The target is a YtkA-like domain-containing protein from an unclassified Bdellovibrio.

Target sequence: MRYVLVLLMALSFETAFAKKKGKAPEGCDMYFSQQKFCGVVTWTKKPVVVAAPTAKDAAEFDLKLWDLNQGRQLNKPAVLKADQQLVVSLYMPDMGHGSEPVVLKKDDKVPGLYHVTQVLFSMEGAWEIRGRIQQGTKTIDSAAMPFMFK

Starting nanobody binder, numbered sequentially along the chain: QVQLVESGGGLVQTGDSLRLSCAASGRTFSDYIMGWFRQAPGKERELVAAIDHKGIFTYYADFAKGRFTISRDNAKNMLYLRMSSLKPEDTAVYYCAAIYRISDITGPEDYDYWGQGTQVTVSS

Nothing here is measured in a lab: the structures are computed, and each outcome is a model's judgement of the interface.

Problem: In the binder's CDR2, Phe57 rests against target Cys38, Trp66, Leu68, Arg72, Gln73 and Leu74, and Thr58 makes backbone hydrogen bonds with target Arg72 and Leu74. Ser103 in CDR3 grazes target Val110. What happens to binding with histidine in place of Phe57, serine in place of Thr58 and glutamate in place of Ser103?

Solution: Predicted binding deteriorates sharply, and the mutant cannot be placed reliably. A smaller, more polar ring may suit this largely hydrophobic patch poorly, though any of the substitutions could contribute. The starting design remains the running best.

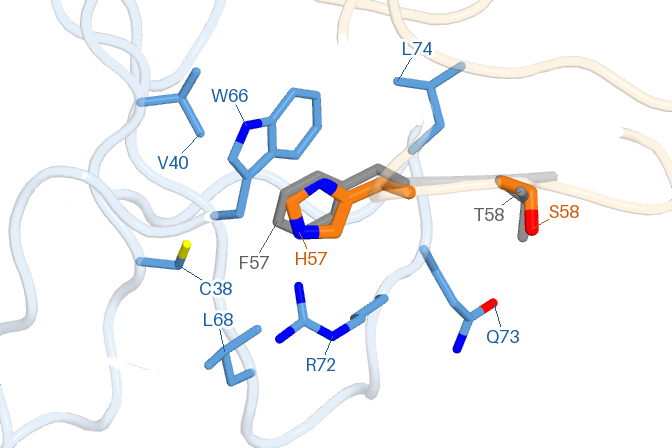
Histidine at 57 and serine at 58 are overlaid on the earlier pose near target Trp66, Leu68 and Leu74, with old side chains gray, new ones orange and target residues blue. Only one of the repeated predictions is pictured each time, with dashes for its possible hydrogen bonds; a bond that most other predictions lack is treated as absent in the text.

Problem: Binder Lys54 forms a salt bridge with target Asp29 and touches Val40, while binder Arg101 pairs with target Asp62. Would aspartate in place of Lys54 and lysine in place of Arg101 change binding?

Solution: Yes, it is predicted to be much weaker, with no dependable pose. Lysine preserves the charge at 101, so the likelier culprit is the aspartate, which could repel target Asp29.

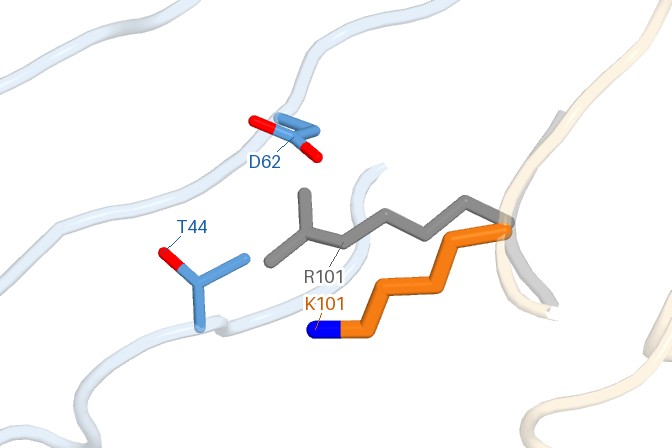
Lysine at 101 is overlaid on the earlier pose near target Thr44 and Asp62.

Problem: Ile33 in CDR1 brushes target Leu74, which Phe57 also covers. Give me a call on leucine in place of Ile33 and serine in place of Phe57: keep, cut, or indifferent?

Solution: Cut; modelled binding worsens greatly and no trustworthy complex emerges. Leucine is a conservative swap, whereas serine probably leaves the hydrophobic patch uncovered.

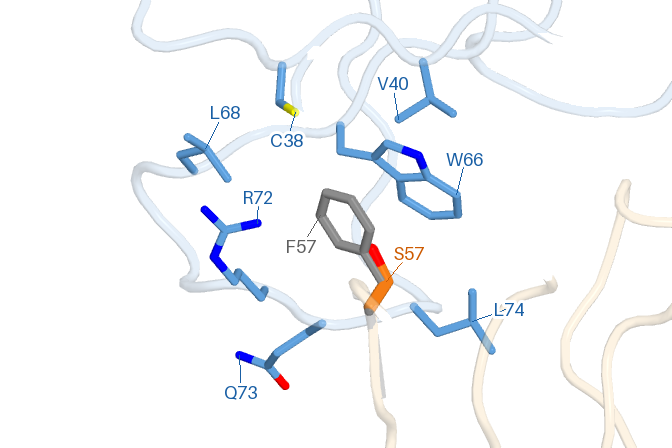
Serine at 57 is overlaid on the earlier pose near target Trp66, Leu68 and Leu74.

Problem: Binder Thr58 bonds to the target backbone, Tyr59 leans on target Asn75, and Asp104 has no consistent partner. Is the target held more firmly with phenylalanine in place of both Thr58 and Tyr59, and asparagine in place of Asp104?

Solution: Yes, more firmly by prediction, and this mutant becomes the running best. Phe58 keeps the backbone bonds, Phe59 still meets target Asn75, and Asn104 remains unengaged, so these contacts do not explain the gain.

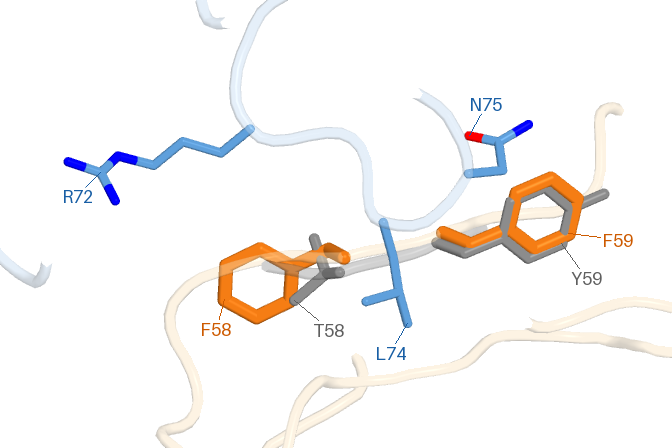
Phenylalanines at 58 and 59 are shown with target Arg72, Leu74 and Asn75.

Problem: Binder Phe58 now supplies those backbone bonds, and Ile105 in CDR3 sits against target Leu74. What happens with glutamate in place of Phe58 and proline in place of Ile105?

Solution: Binding probably deteriorates, so both are dropped. Glu58 keeps the backbone bonds, but Pro105 loses hold of target Leu74, a plausible cost. Added hydrogen bonds from binder His53, Lys54 and Ser103 to target Thr42, Val41 and Lys64, respectively, do not compensate.

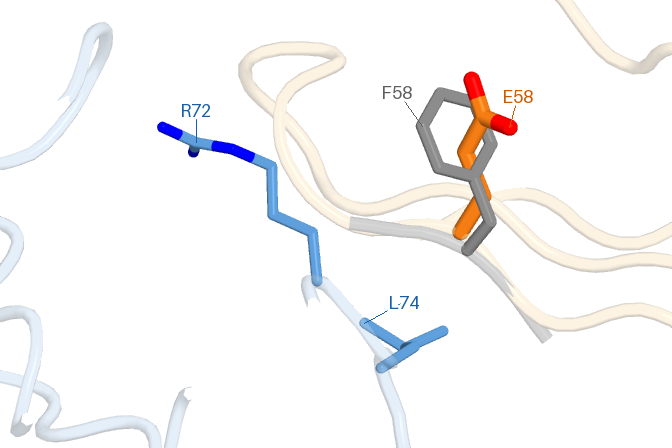
Glutamate at 58 is shown with target Arg72 and Leu74.

Problem: Next to binder Phe58, Phe59 contacts target Asn75. Would glutamate in place of Phe58 and valine in place of Phe59 bind any differently from the running best?

Solution: Yes, more weakly in the model. The backbone bonds persist, Val59 reaches target Leu74 and Asn75, and the same His53 and Lys54 hydrogen bonds appear. Contacts offer little explanation, but Glu58 is common to both weakened mutants and may be unfavorable.

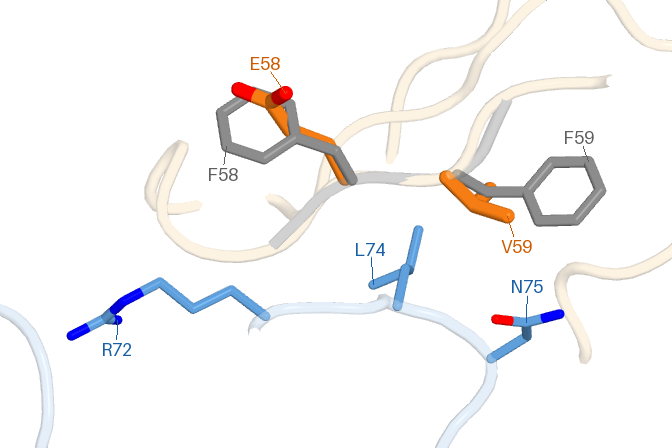
Glutamate at 58 and valine at 59 are shown with target Arg72, Leu74 and Asn75.

Problem: Asp31 in CDR1 has no lasting target contact, and Ile56 in CDR2 lies against target Gly27. Threonine in place of Asp31 and valine in place of Ile56: keep, cut, or indifferent?

Solution: Keep; predicted binding improves, giving a new running best. Val56 meets target Glu26, while Thr31 has no regular partner here. A shorter side chain may fit this target loop better, or shedding a negative charge may help; the two cannot be separated.

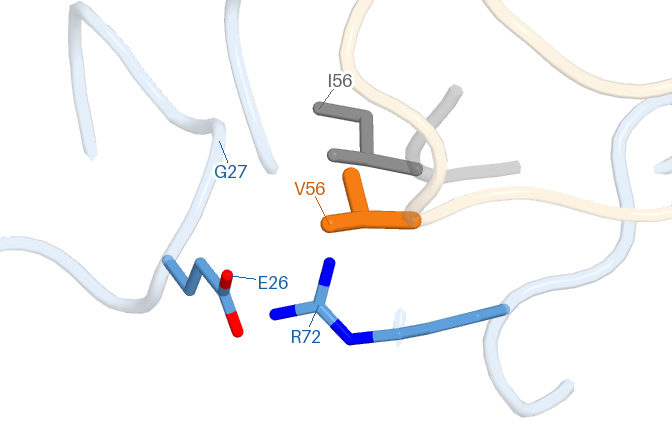
Valine at 56 is shown with target Glu26, Gly27 and Arg72.

Problem: Binder Val56 touches target Glu26, and Ile105 touches target Leu74. I'm curious whether lysine in place of Val56 and valine in place of Ile105 leave the target more firmly bound.

Solution: No, the prediction is far less firm. Lys56 contacts target Gly27 and forms a salt bridge with Glu26, and Val105 retains Leu74, but binder Arg101 loses its bridge to target Asp62. Perhaps a long, positive side chain sits badly near target Arg72. A new ion pair does not guarantee a gain.

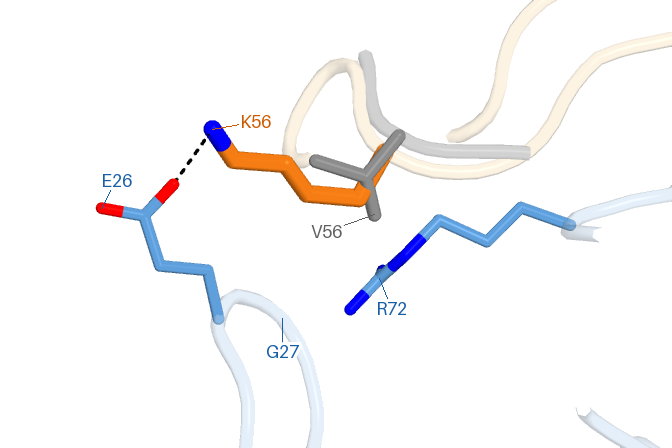
Lysine at 56 is shown with target Glu26, Gly27 and Arg72.

Problem: His53 in CDR2 now just skims target Val40, and Ile99 in CDR3 makes no sustained contact. What happens with serine in place of His53 and proline in place of Ile99?

Solution: Binding probably improves, and this becomes the running best. The new residues engage no more than the old, but binder Lys54 gains contact with target Val40, Val56 with target Arg72, and Ile102 with target Leu113. A smaller residue at 53 or a stiffer CDR3 may let the loops settle. Arg101 again loses its salt bridge, which therefore seems dispensable.

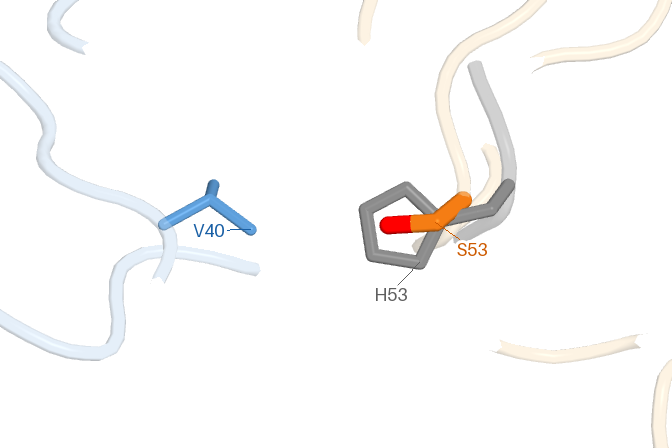
Serine at 53 is shown with target Val40.

Problem: Binder Val56 lies against target Glu26 and Arg72, and Phe57 against target Cys38, Trp66, Leu68, Arg72 and Leu74. Would leucine in place of Val56 and aspartate in place of Phe57 make a difference?

Solution: Yes, computed binding is much weaker, and the placement becomes uncertain. Burying a carboxylate among hydrophobic residues is probably costly, although Leu56 may share the blame.

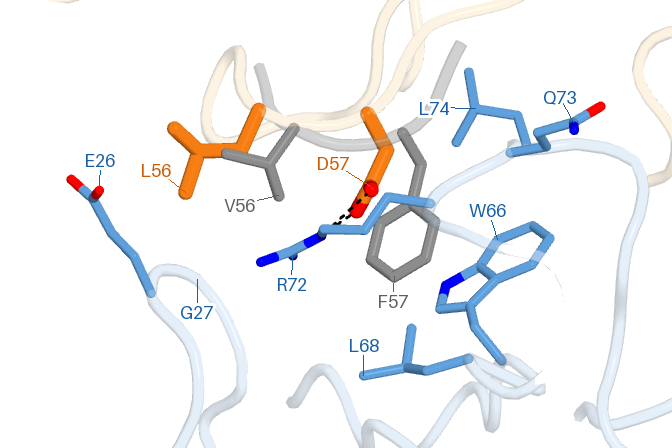
Leucine at 56 and aspartate at 57 are overlaid on the earlier pose near target Glu26, Trp66, Arg72 and Leu74.

Problem: Binder Ser53 grazes target Val40, while Lys54 touches target Gly27 and Val40 and pairs with Asp29. What is your call on histidine in place of Ser53 and proline in place of Lys54?

Solution: Cut; binding is expected to worsen. His53 finds no stable partner, and Pro54 keeps only target Gly27. Losing the salt bridge and the Val40 contact plausibly outweighs new contacts from binder Ile33, Phe57 and Asn104 to target Leu74, Gln73 and Val110, respectively.

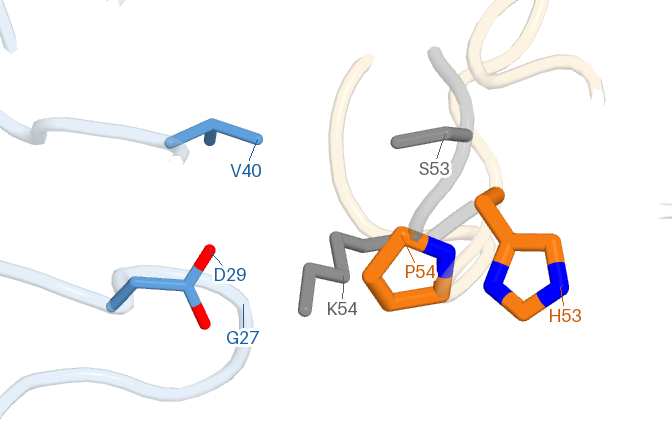
Histidine at 53 and proline at 54 are shown with target Gly27, Asp29 and Val40.

Problem: Binder Ile33 and Ala50 lightly touch target Leu74, in the patch Phe57 covers. Is the target held more firmly with arginine in place of Ile33, valine in place of Ala50 and leucine in place of Phe57?

Solution: No, far less firmly by prediction, with no credible pose. Leucine may not fill the ring's space, and the other two substitutions could crowd target Leu74.

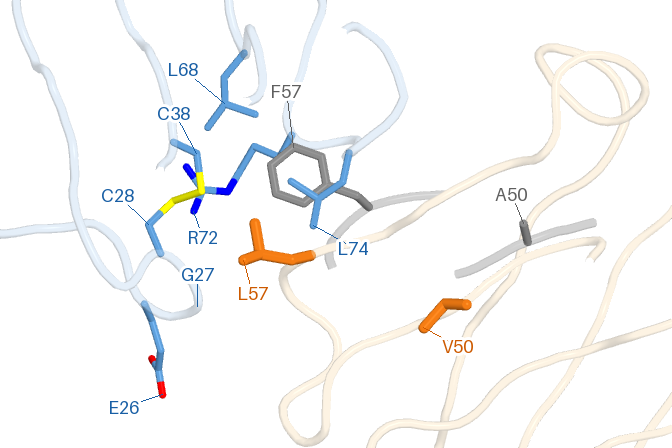
Valine at 50 and leucine at 57 are overlaid on the earlier pose near target Cys38, Leu68, Arg72 and Leu74.

Problem: Binder Ala50 brushes target Leu74, and Ser103 brushes target Val110. What happens with valine in place of Ala50 and threonine in place of Ser103?

Solution: Predicted binding deteriorates markedly. Yet binder Val50 and Asp52 now press on target Leu74, Thr103 still skims target Val110, and Arg101 regains its salt bridge. The contacts do not account for the loss, though extra bulk at 50 might strain the fit.

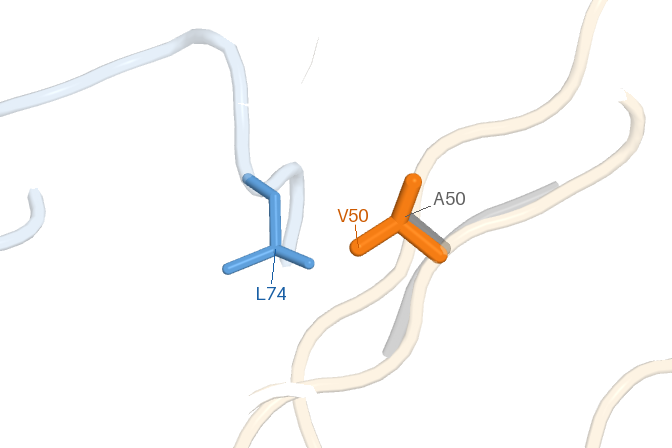
Valine at 50 is shown with target Leu74.

Problem: Binder Phe59 meets target Asn75, and Ile105 meets target Leu74 and Asn75. Would tyrosine in place of Phe59 and valine in place of Ile105 alter binding?

Solution: No, it is essentially unchanged in the model, and the running best stands. Tyr59 keeps target Asn75, while Val105 keeps only target Leu74. Both swaps seem tolerated, which points to Lys56 as the trouble in the earlier Val105 mutant.

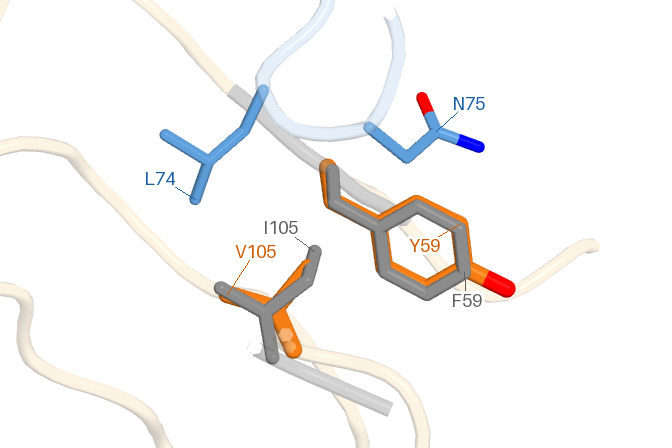
Tyrosine at 59 and valine at 105 are shown with target Leu74 and Asn75.

Problem: Binder Phe57 covers the patch around target Trp66, and Phe59 rests on target Asn75. Methionine in place of Phe57 and tyrosine in place of Phe59: keep, cut, or indifferent?

Solution: Cut; computed binding worsens severely and no reliable pose is found. Since Tyr59 is tolerated in other designs, methionine is the likely cause. Hydrophobicity alone apparently cannot replace a flat, rigid ring.

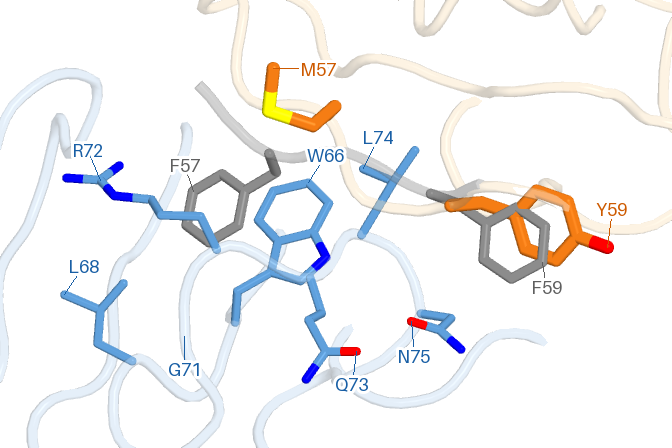
Methionine at 57 and tyrosine at 59 are overlaid on the earlier pose near target Trp66, Leu68, Leu74 and Asn75.

The best design overall carries Thr31, Ser53, Val56, Phe58, Phe59, Pro99 and Asn104, and is predicted to bind far better than the start, with a confidently modelled interface.

Final sequence: QVQLVESGGGLVQTGDSLRLSCAASGRTFSTYIMGWFRQAPGKERELVAAIDSKGVFFFYADFAKGRFTISRDNAKNMLYLRMSSLKPEDTAVYYCAAPYRISNITGPEDYDYWGQGTQVTVSS

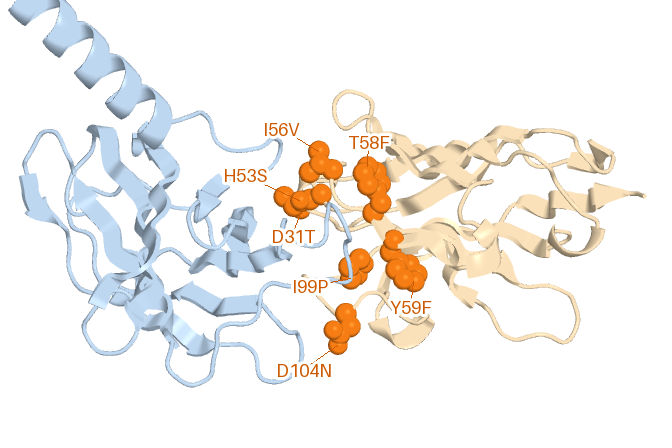
The whole final complex is shown with the target pale blue, the binder pale orange and side chains that differ from the start as orange spheres.

The predictions favor an interface built on CDR2. Above all, they favor phenylalanine at 57 against target Cys38, Trp66, Leu68, Arg72 and Leu74: every mutant replacing it loses a reliable pose, though each carries other substitutions too. Around it, they favor lysine at 54 for target Asp29, a compact valine at 56 against target Glu26 and Arg72, backbone bonds from 58 to target Arg72 and Leu74, and an aromatic ring at 59 on target Asn75. In CDR3, Ile102 covers target Lys64 and Leu113, and isoleucine or valine at 105 covers target Leu74. Thr31 of CDR1 adds a contact with target Thr42 in the final model.

The predictions argue against aspartate or proline at 54, lysine at 56, glutamate at 58, proline at 105 and extra bulk at 50, all inferred from combined substitutions. Preserving the fit around binder Phe57 appears to matter more than collecting extra salt bridges or hydrogen bonds.